# Tuning a minibinder against a Sel1 repeat protein

The target is a Sel1 repeat family protein from Actinomycetota, or possibly one domain of it: MIGEQPNDQEIERWRNAATKDDVNAMTNLGLVAAGLGRVEGEDSAEVWWAAAAAKGGADAMFNLGVLRFEAERTVGHDSAVYWWDNAARVGHDDAMVNLGFIRQSQGRLSGPESAEYWWQRAAEAGNLDAKHNLDELQSELRAAASGEVIVDLSLTNDSKG

The starting binder has 91 residues: MKKKIEILKEKIKNVFDLKDLKDLAKTIIELIDEDDFDDLDRSDRNFVKFILKNRMKLIKQFKRVNPEKKEIYDELYEQFEELYKKFEEKS

A model of the two together, with the target as the first chain:
Amino acid sequence: MIGEQPNDQEIERWRNAATKDDVNAMTNLGLVAAGLGRVEGEDSAEVWWAAAAAKGGADAMFNLGVLRFEAERTVGHDSAVYWWDNAARVGHDDAMVNLGFIRQSQGRLSGPESAEYWWQRAAEAGNLDAKHNLDELQSELRAAASGEVIVDLSLTNDSKG
Amino acid sequence: MKKKIEILKEKIKNVFDLKDLKDLAKTIIELIDEDDFDDLDRSDRNFVKFILKNRMKLIKQFKRVNPEKKEIYDELYEQFEELYKKFEEKS
Repeated sequence: MIGEQPNDQEIERWRNAATKDDVNAMTNLGLVAAGLGRVEGEDSAEVWWAAAAAKGGADAMFNLGVLRFEAERTVGHDSAVYWWDNAARVGHDDAMVNLGFIRQSQGRLSGPESAEYWWQRAAEAGNLDAKHNLDELQSELRAAASGEVIVDLSLTNDSKG
Repeated sequence: MKKKIEILKEKIKNVFDLKDLKDLAKTIIELIDEDDFDDLDRSDRNFVKFILKNRMKLIKQFKRVNPEKKEIYDELYEQFEELYKKFEEKS
């Protein structure tokens, strides 16, 4: 019979390490809490991932960004973009992928801090999802510039581009 | 009365335990299998793909901290991956 969480000995080990600011232990405690449905409140994913993120935990920053995005806190202080940007600054490539998705959803496809910018950086870090996304985006931008069918750039007029 | 995508947006919030992840997957399957799928605009389809991909990344982390449920998480990961591929095919 498979249990619903890591055995109690591992959780206790992580709690011990967390009292010493072990970032990985804090991140793991947040994952345990999330898997039990404790997302906010005492001993919750938010509390543990916020603590780990404050100590530089890139995975915790990424996970906290997911919590913020799903709470519809996409931009601003303590938002999805805020935490994914912090994670990206310390090299978290999946956070860069997510920033690219956000920029694509905003129609910010090229230029500074655009979908192309973030996916280029993630691809340079070796992220294969970003390389795929970047290639696809660049192909669509070339098609749009040539006057072919425009399916994803939210262009609403027929004027030549 | 609500479109299935609006129901999905309400259900997604802070859904991380196994029961709710399975329910989320079922909700997305129902969206694909009904006429509502053809009504999704590009923004909504990309939203679903983004949600699926982020859950797949979290499931890998859940598996690492709960190895007793590895097989359950592997099955769930594969289910989300199949759903993601279906949205890619229809983009």

The site runs across several target helices. At one end, the target's Trp14, Leu31, Ala34 and Val39 offer a nonpolar surface. The middle is rich in aromatics, including its Phe62, Phe69, Trp84 and Phe101, and the far end is acidic, with its Asp129, Glu136 and Glu140. The binder lays helix 3 along this surface, helped by the loop after helix 1.

All structures and outcomes here are computed rather than measured, reflecting how a structure prediction model rates each interface. A script picks the mutations and applies them to the best design so far, called the reference. Residues belong to the binder unless identified as the target's.

## Design 1: Lys53Ile + Phe62Ile

On helix 3, Lys53 forms a salt bridge with target Asp129, and the binder's Phe62 rests on target Leu31 and Ala34. With both changed to isoleucine, interaction with the target is predicted to be essentially unaffected.

Ile53 still touches the aspartate without pairing charges, while Ile62 meets target Gly35. Neither the bridge nor the ring seems indispensable.

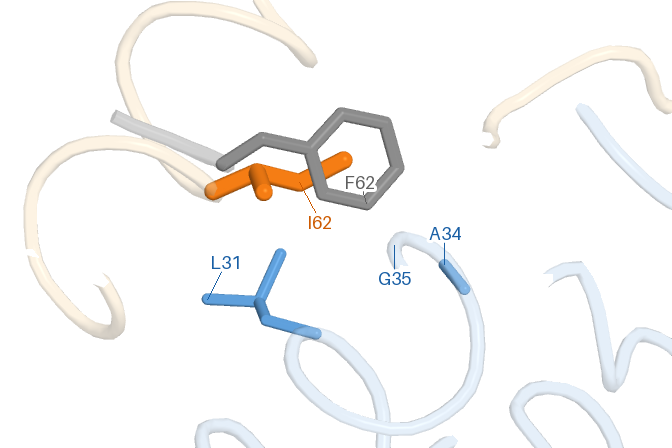
Phe62Ile, with the old side chain in gray, the new one in orange, and target Leu31, Ala34 and Gly35 in blue. Each close-up shows one of several predicted models, with close polar atoms joined by dashes; only those that persist from model to model count as bonds in the text.

## Design 2: Lys57Ile + Glu88Gln

Lys57 on helix 3 lies against target Phe62 and pairs with target Asp94. Glu88 on helix 4 sits near a like charge, target Glu136. Altering both tightens the binder's predicted grip, and this design becomes the reference.

Ile57 keeps both neighbours, and Gln88 settles against target His132. Isoleucine may suit the aromatic surface, and a neutral amide should relieve repulsion, but the two effects cannot be separated.

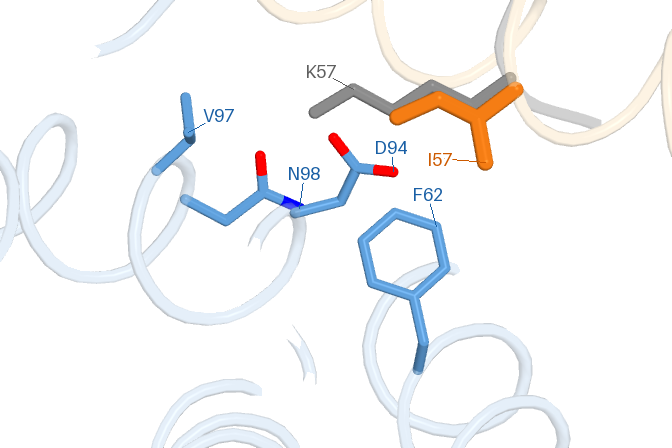
Lys57Ile beside target Phe62, Asp94, Val97 and Asn98.

## Design 3: Phe16Tyr + Tyr84Lys

Loop residue Phe16 nestles among target Ala34, Val39 and Leu67, while Tyr84 on helix 4 grazes target Asp129. As far as predicted binding goes, the pair of mutations is neutral.

Tyr16 trades target Leu67 for target Trp49, and Lys84 makes a salt bridge with the aspartate. Such bridges often add little at a surface, where water competes for both charges.

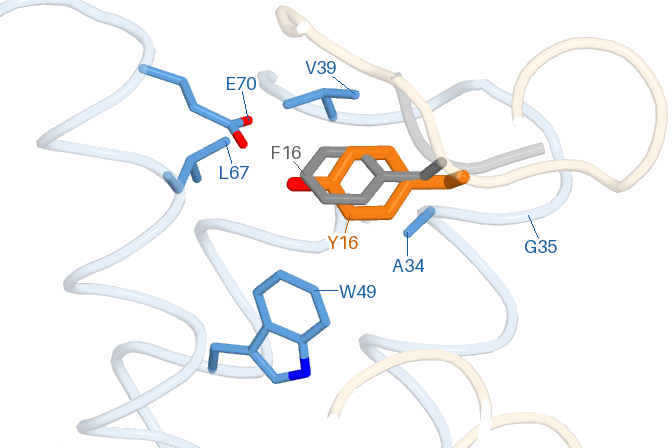
Phe16Tyr among target Ala34, Val39, Trp49 and Leu67.

## Design 4: Phe16Tyr + Lys49Arg

The same loop mutation now comes with a change at Lys49, a helix 3 residue with no stable partner on the target. The predicted verdict is neutral.

Tyr16 retains the phenylalanine's contacts and adds a hydrogen bond to target Glu70, while Arg49 bonds to target Asn133. These new bonds may only repay the cost of displacing water.

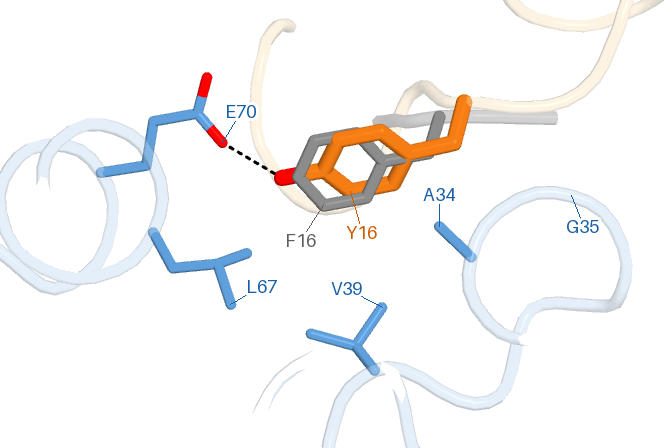
Phe16Tyr with target Ala34, Val39, Leu67 and Glu70.

## Design 5: Ile51Asn + Phe62Tyr

On helix 3, Ile51 only brushes target Phe69, and the binder's Phe62 covers target Leu31 and Ala34. In this variant, interaction with the target is predicted to be disfavoured.

Tyr62 hydrogen-bonds to the target backbone at Leu31 and Gly35, but the binder shifts, and Phe47 loses target Phe69. Asn51 has no lasting target contact. Ile51 may help support the binder's own fold, though either mutation could be responsible.

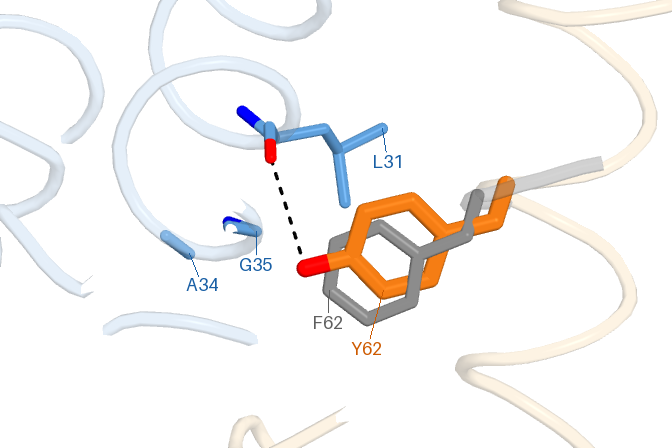
Phe62Tyr next to target Leu31, Ala34 and Gly35.

## Design 6: Phe16Leu + Asp17Glu

In the loop, Phe16 contacts target Ala34, Val39 and Leu67, and Asp17 touches target Gly35. Changing both leaves the modelled grip about as it was.

Leu16 keeps only target Ala34, while the longer Glu17 reaches target Leu36 and Gly37. Either the ring is dispensable or the glutamate compensates.

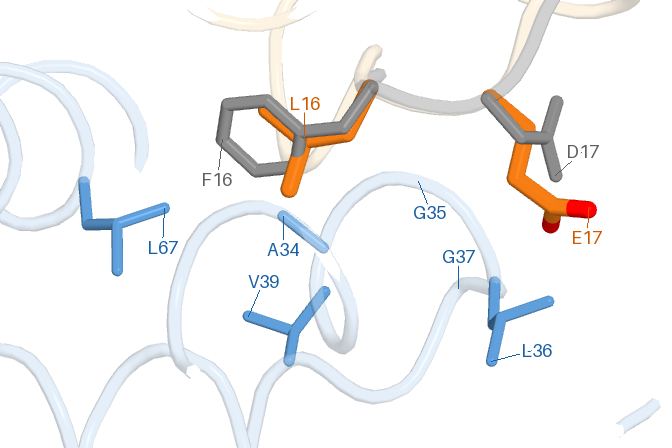
Phe16Leu + Asp17Glu near target Ala34, Leu36, Gly37, Val39 and Leu67.

## Design 7: Leu58Asn + Asn66Leu

Leu58 on helix 3 leans on target Asn63, and Asn66 in the following loop hydrogen-bonds to target Asn7. For predicted binding, exchanging them is neutral.

Asn58 now bonds to target Asn63, and Leu66 lies on target Val32 and Gly35. One position gains a hydrogen bond as the other trades one for packing, so the effects may cancel.

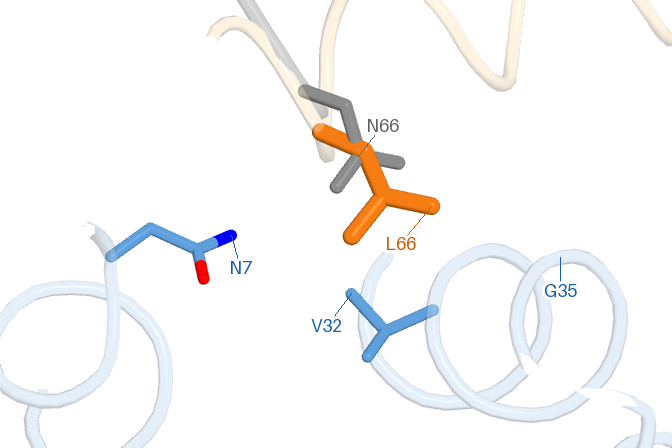
Asn66Leu with target Asn7, Val32 and Gly35.

## Design 8: Lys13Ala + Asn54Phe

Loop residue Lys13 touches target Glu70 and pairs with target Glu72. Asn54, midway along helix 3, contacts target Val66 and hydrogen-bonds to target Asn98. The computed verdict is a loss.

Ala13 hardly reaches the target. Phe54 spreads over the target's Phe62, Val66 and Phe69, but the hydrogen bond is gone and Phe47 loses target Phe69. The new ring may crowd its neighbours, and the missing salt bridge may also matter.

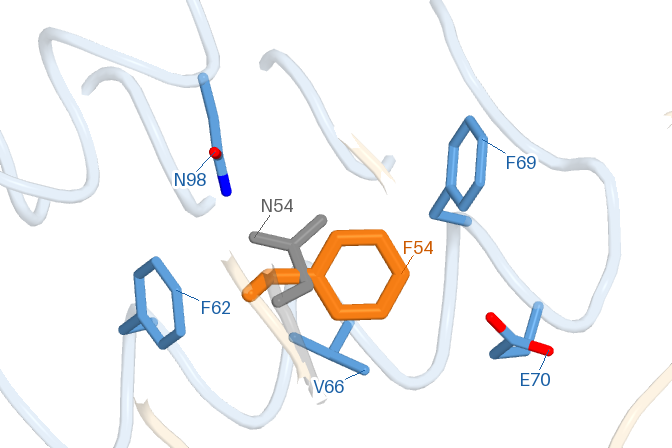
Asn54Phe among target Phe62, Val66, Phe69 and Asn98.

## Design 9: Lys49Arg + Arg55Lys

On helix 3, Lys49 lacks a regular partner, and Arg55 forms a salt bridge with target Glu70. Swapping them tightens the predicted grip, so both mutations join those of design 2 in the new reference.

Arg49 hydrogen-bonds to target Asn133 and pairs with target Glu136, while Lys55 preserves the existing bridge. Arginine's reach plausibly suits this acidic patch. Yet Lys49Arg brings neither the extra bridge nor a gain in design 4, so the credit stays with the pair.

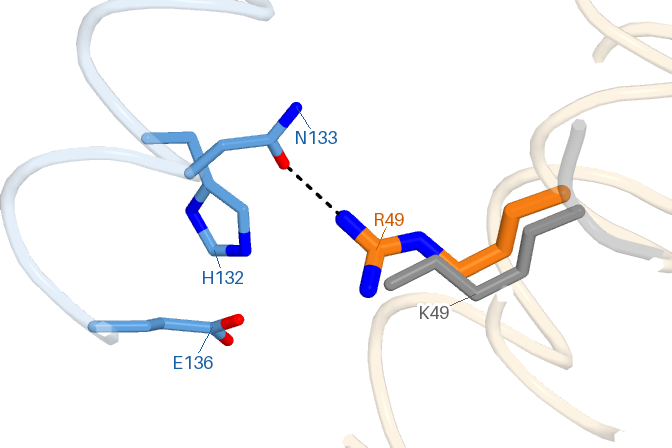
Lys49Arg facing target His132, Asn133 and Glu136.

## Design 10: Phe50Leu + Ile57Leu

Phe50 on helix 3 sits among target Phe69, Trp84, Asn98 and Phe101, while Ile57 meets target Phe62 and Asp94. With leucine at both positions, the modelled interaction is disfavoured.

The leucines keep all those neighbours, and Leu50 adds target Ile102, but the binder moves and several loop contacts disappear. A flat ring may fit the aromatic cluster better, although the altered branching at position 57 could contribute.

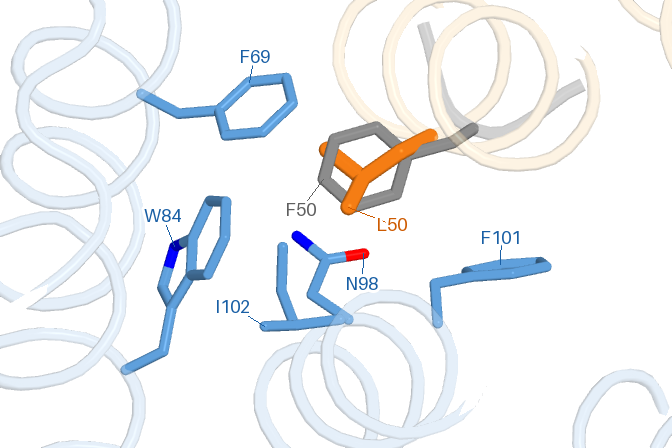
Phe50Leu among target Phe69, Trp84, Asn98, Phe101 and Ile102.

## Design 11: Asp17Thr + Asn46Arg

Asp17 in the loop touches target Gly35. Asn46 on helix 3 rests on target Phe101 and hydrogen-bonds to target Gln104. As far as expected binding goes, replacing them is neutral.

Thr17 only skims the target, while Arg46 forms salt bridges with target Glu136 and Glu140. Packing lost at Ile12 and Lys13 may offset the new charge pairs.

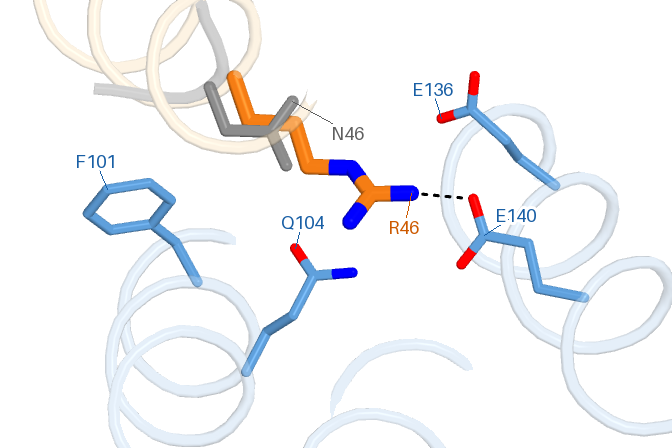
Asn46Arg with target Phe101, Gln104, Glu136 and Glu140.

## Design 12: Ile51Ser + Leu58Ile

On helix 3, Ile51 makes glancing contact with target Phe69, and Leu58 lies against target Asn63. The predicted verdict on these mutations is a loss.

Ser51 still grazes the ring and Ile58 adds target Val66, but the binder shifts, breaking polar links to target Gln104 and Glu140. As in design 5, a polar residue at position 51 accompanies a displaced binder. That suggests a structural role for Ile51, though neither design isolates it.

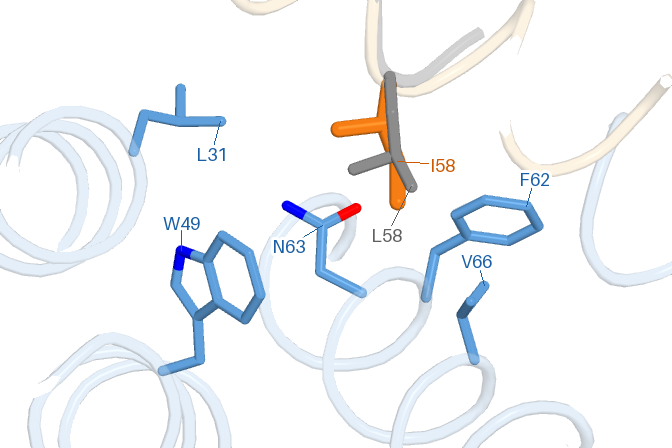
Leu58Ile near target Leu31, Trp49, Phe62, Asn63 and Val66.

## Design 13: Lys53Ser + Ile57Val

Lys53 pairs with target Asp129, and Ile57 contacts target Phe62 and Asp94. With both helix 3 side chains shortened, the interaction is predicted to be largely unaffected.

Ser53 scarcely reaches its aspartate, and Val57 keeps both partners. As in design 1, the Lys53 bridge looks optional, and valine may work because it branches like isoleucine.

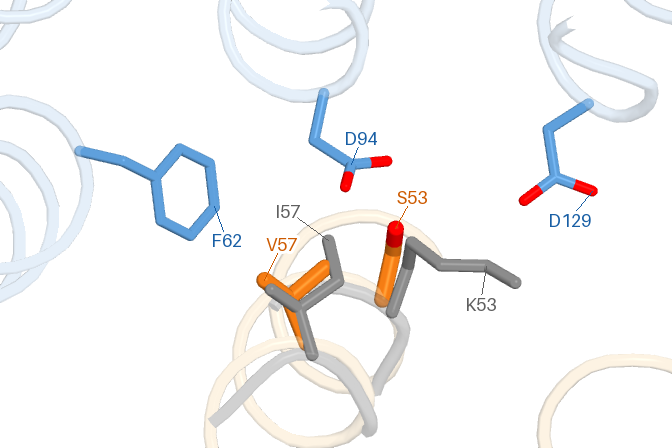
Lys53Ser + Ile57Val beside target Phe62, Asp94 and Asp129.

## Design 14: Arg42Lys + Asn46Arg

Early in helix 3, Arg42 pairs with target Glu140, and Asn46 contacts target Phe101 and Gln104. Altering both keeps the computed grip much as it was.

Lys42 makes only faint contact with the glutamate. Arg46 hydrogen-bonds to target Gln104 without the salt bridges of design 11, suggesting that those pairings are easily rearranged.

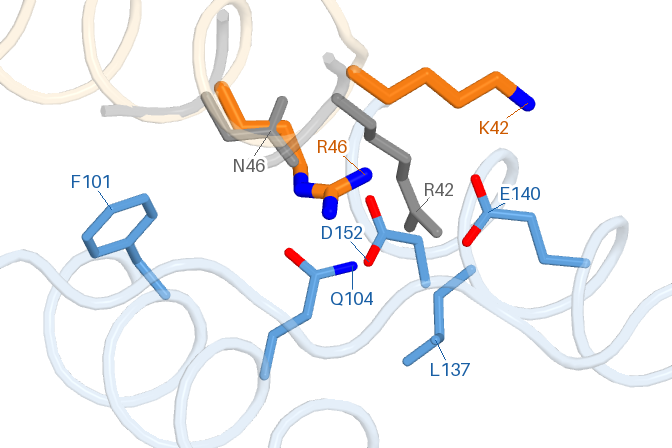
Arg42Lys + Asn46Arg near target Phe101, Gln104 and Glu140.

## Design 15: Arg42Lys + Tyr84Lys

In the reference, Arg42 bridges to target Glu140, and Tyr84 on helix 4 hydrogen-bonds to target Asp129. For modelled binding, lysine at both positions is neutral.

Each lysine forms a salt bridge with its predecessor's partner. This acidic edge appears to accept several kinds of polar side chain.

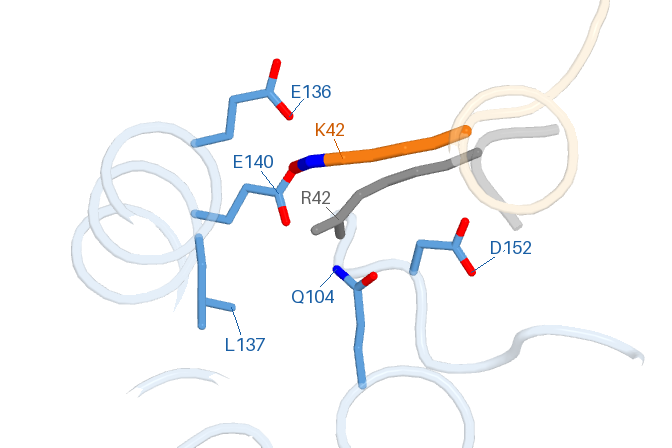
Arg42Lys with target Gln104, Glu136 and Glu140.

## Design 16: Phe16Met + Val65Met

The loop's Phe16 contacts target Ala34, Val39, Trp49 and Leu67. Val65, at the end of helix 3, fits against target Trp14, Asn28 and Leu31, and its backbone bonds to target Asn7. The computed verdict is a loss.

Met16 gives up target Val39 and Trp49. Met65 adds target Pro6 and Val32 but loses the backbone bond. Leucine is tolerated at position 16 in design 6, which casts some suspicion on the longer residue at 65, but either flexible methionine could be costly.

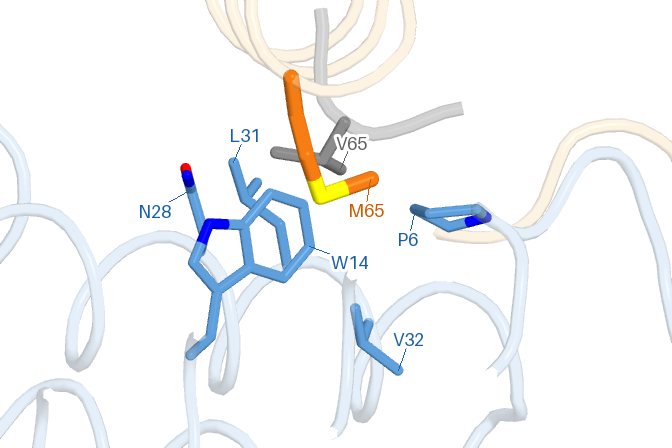
Val65Met among target Pro6, Trp14, Asn28, Leu31 and Val32.

## Design 17: Arg42Gly + Ile57Val

On helix 3, Arg42 pairs with target Glu140, and Ile57 rests on target Phe62 and Asp94. In this variant, interaction with the target is expected to be about the same.

Gly42 has no persistent contact, while Val57 again holds both neighbours. The lost salt bridge probably contributes little from its peripheral position.

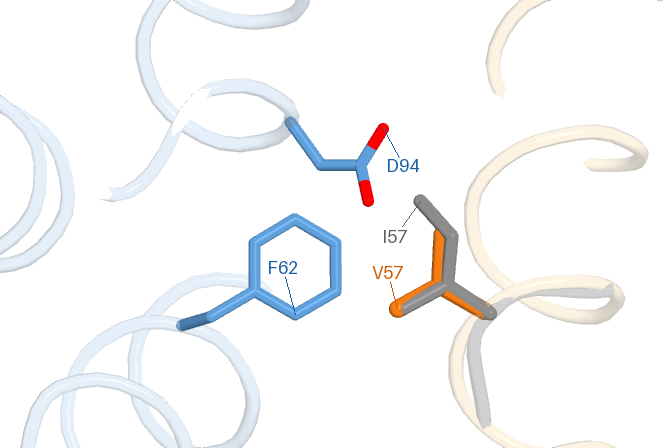
Ile57Val against target Phe62 and Asp94.

## What this target wants

The best binder overall is design 9, which carries Lys49Arg + Arg55Lys + Lys57Ile + Glu88Gln. Its interface is confidently modelled and is predicted to be far better than the starting one.

Its sequence is: MKKKIEILKEKIKNVFDLKDLKDLAKTIIELIDEDDFDDLDRSDRNFVRFILKNKMILIKQFKRVNPEKKEIYDELYEQFEELYKKFQEKS

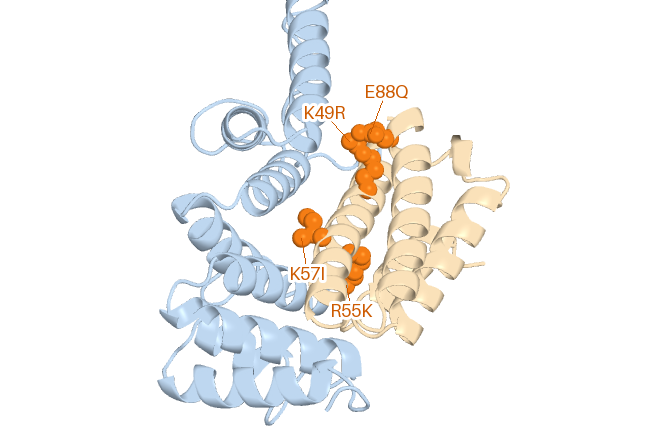
The final complex, with the target in pale blue, the binder in pale orange and the mutated side chains as orange spheres.

The predictions favour an interface carried by helix 3. Its centre has an aromatic Phe50 in the target's aromatic cluster, a small polar Asn54 bonded to target Asn98, and isoleucine or valine at position 57 against target Phe62. Compact Val65 and the loop's Phe16 cover the nonpolar end, with tyrosine or leucine also tolerated at 16.

Around that core, they favour respecting the target's negative charge, with Arg49 near target Glu136, Lys55 at target Glu70 and neutral glutamine in place of Glu88. The salt bridges at positions 42 and 53 appear dispensable, and designs adding them at 46 or 84 show no gain.

The predictions argue against polar residues at 51, a bulky ring at 54, leucines at 50 and 57 together, and methionines at 16 and 65 together, although each warning rests on paired mutations. Every one of those designs gains contacts somewhere, so the predictions favour preserving the central fit over simply touching more of the target.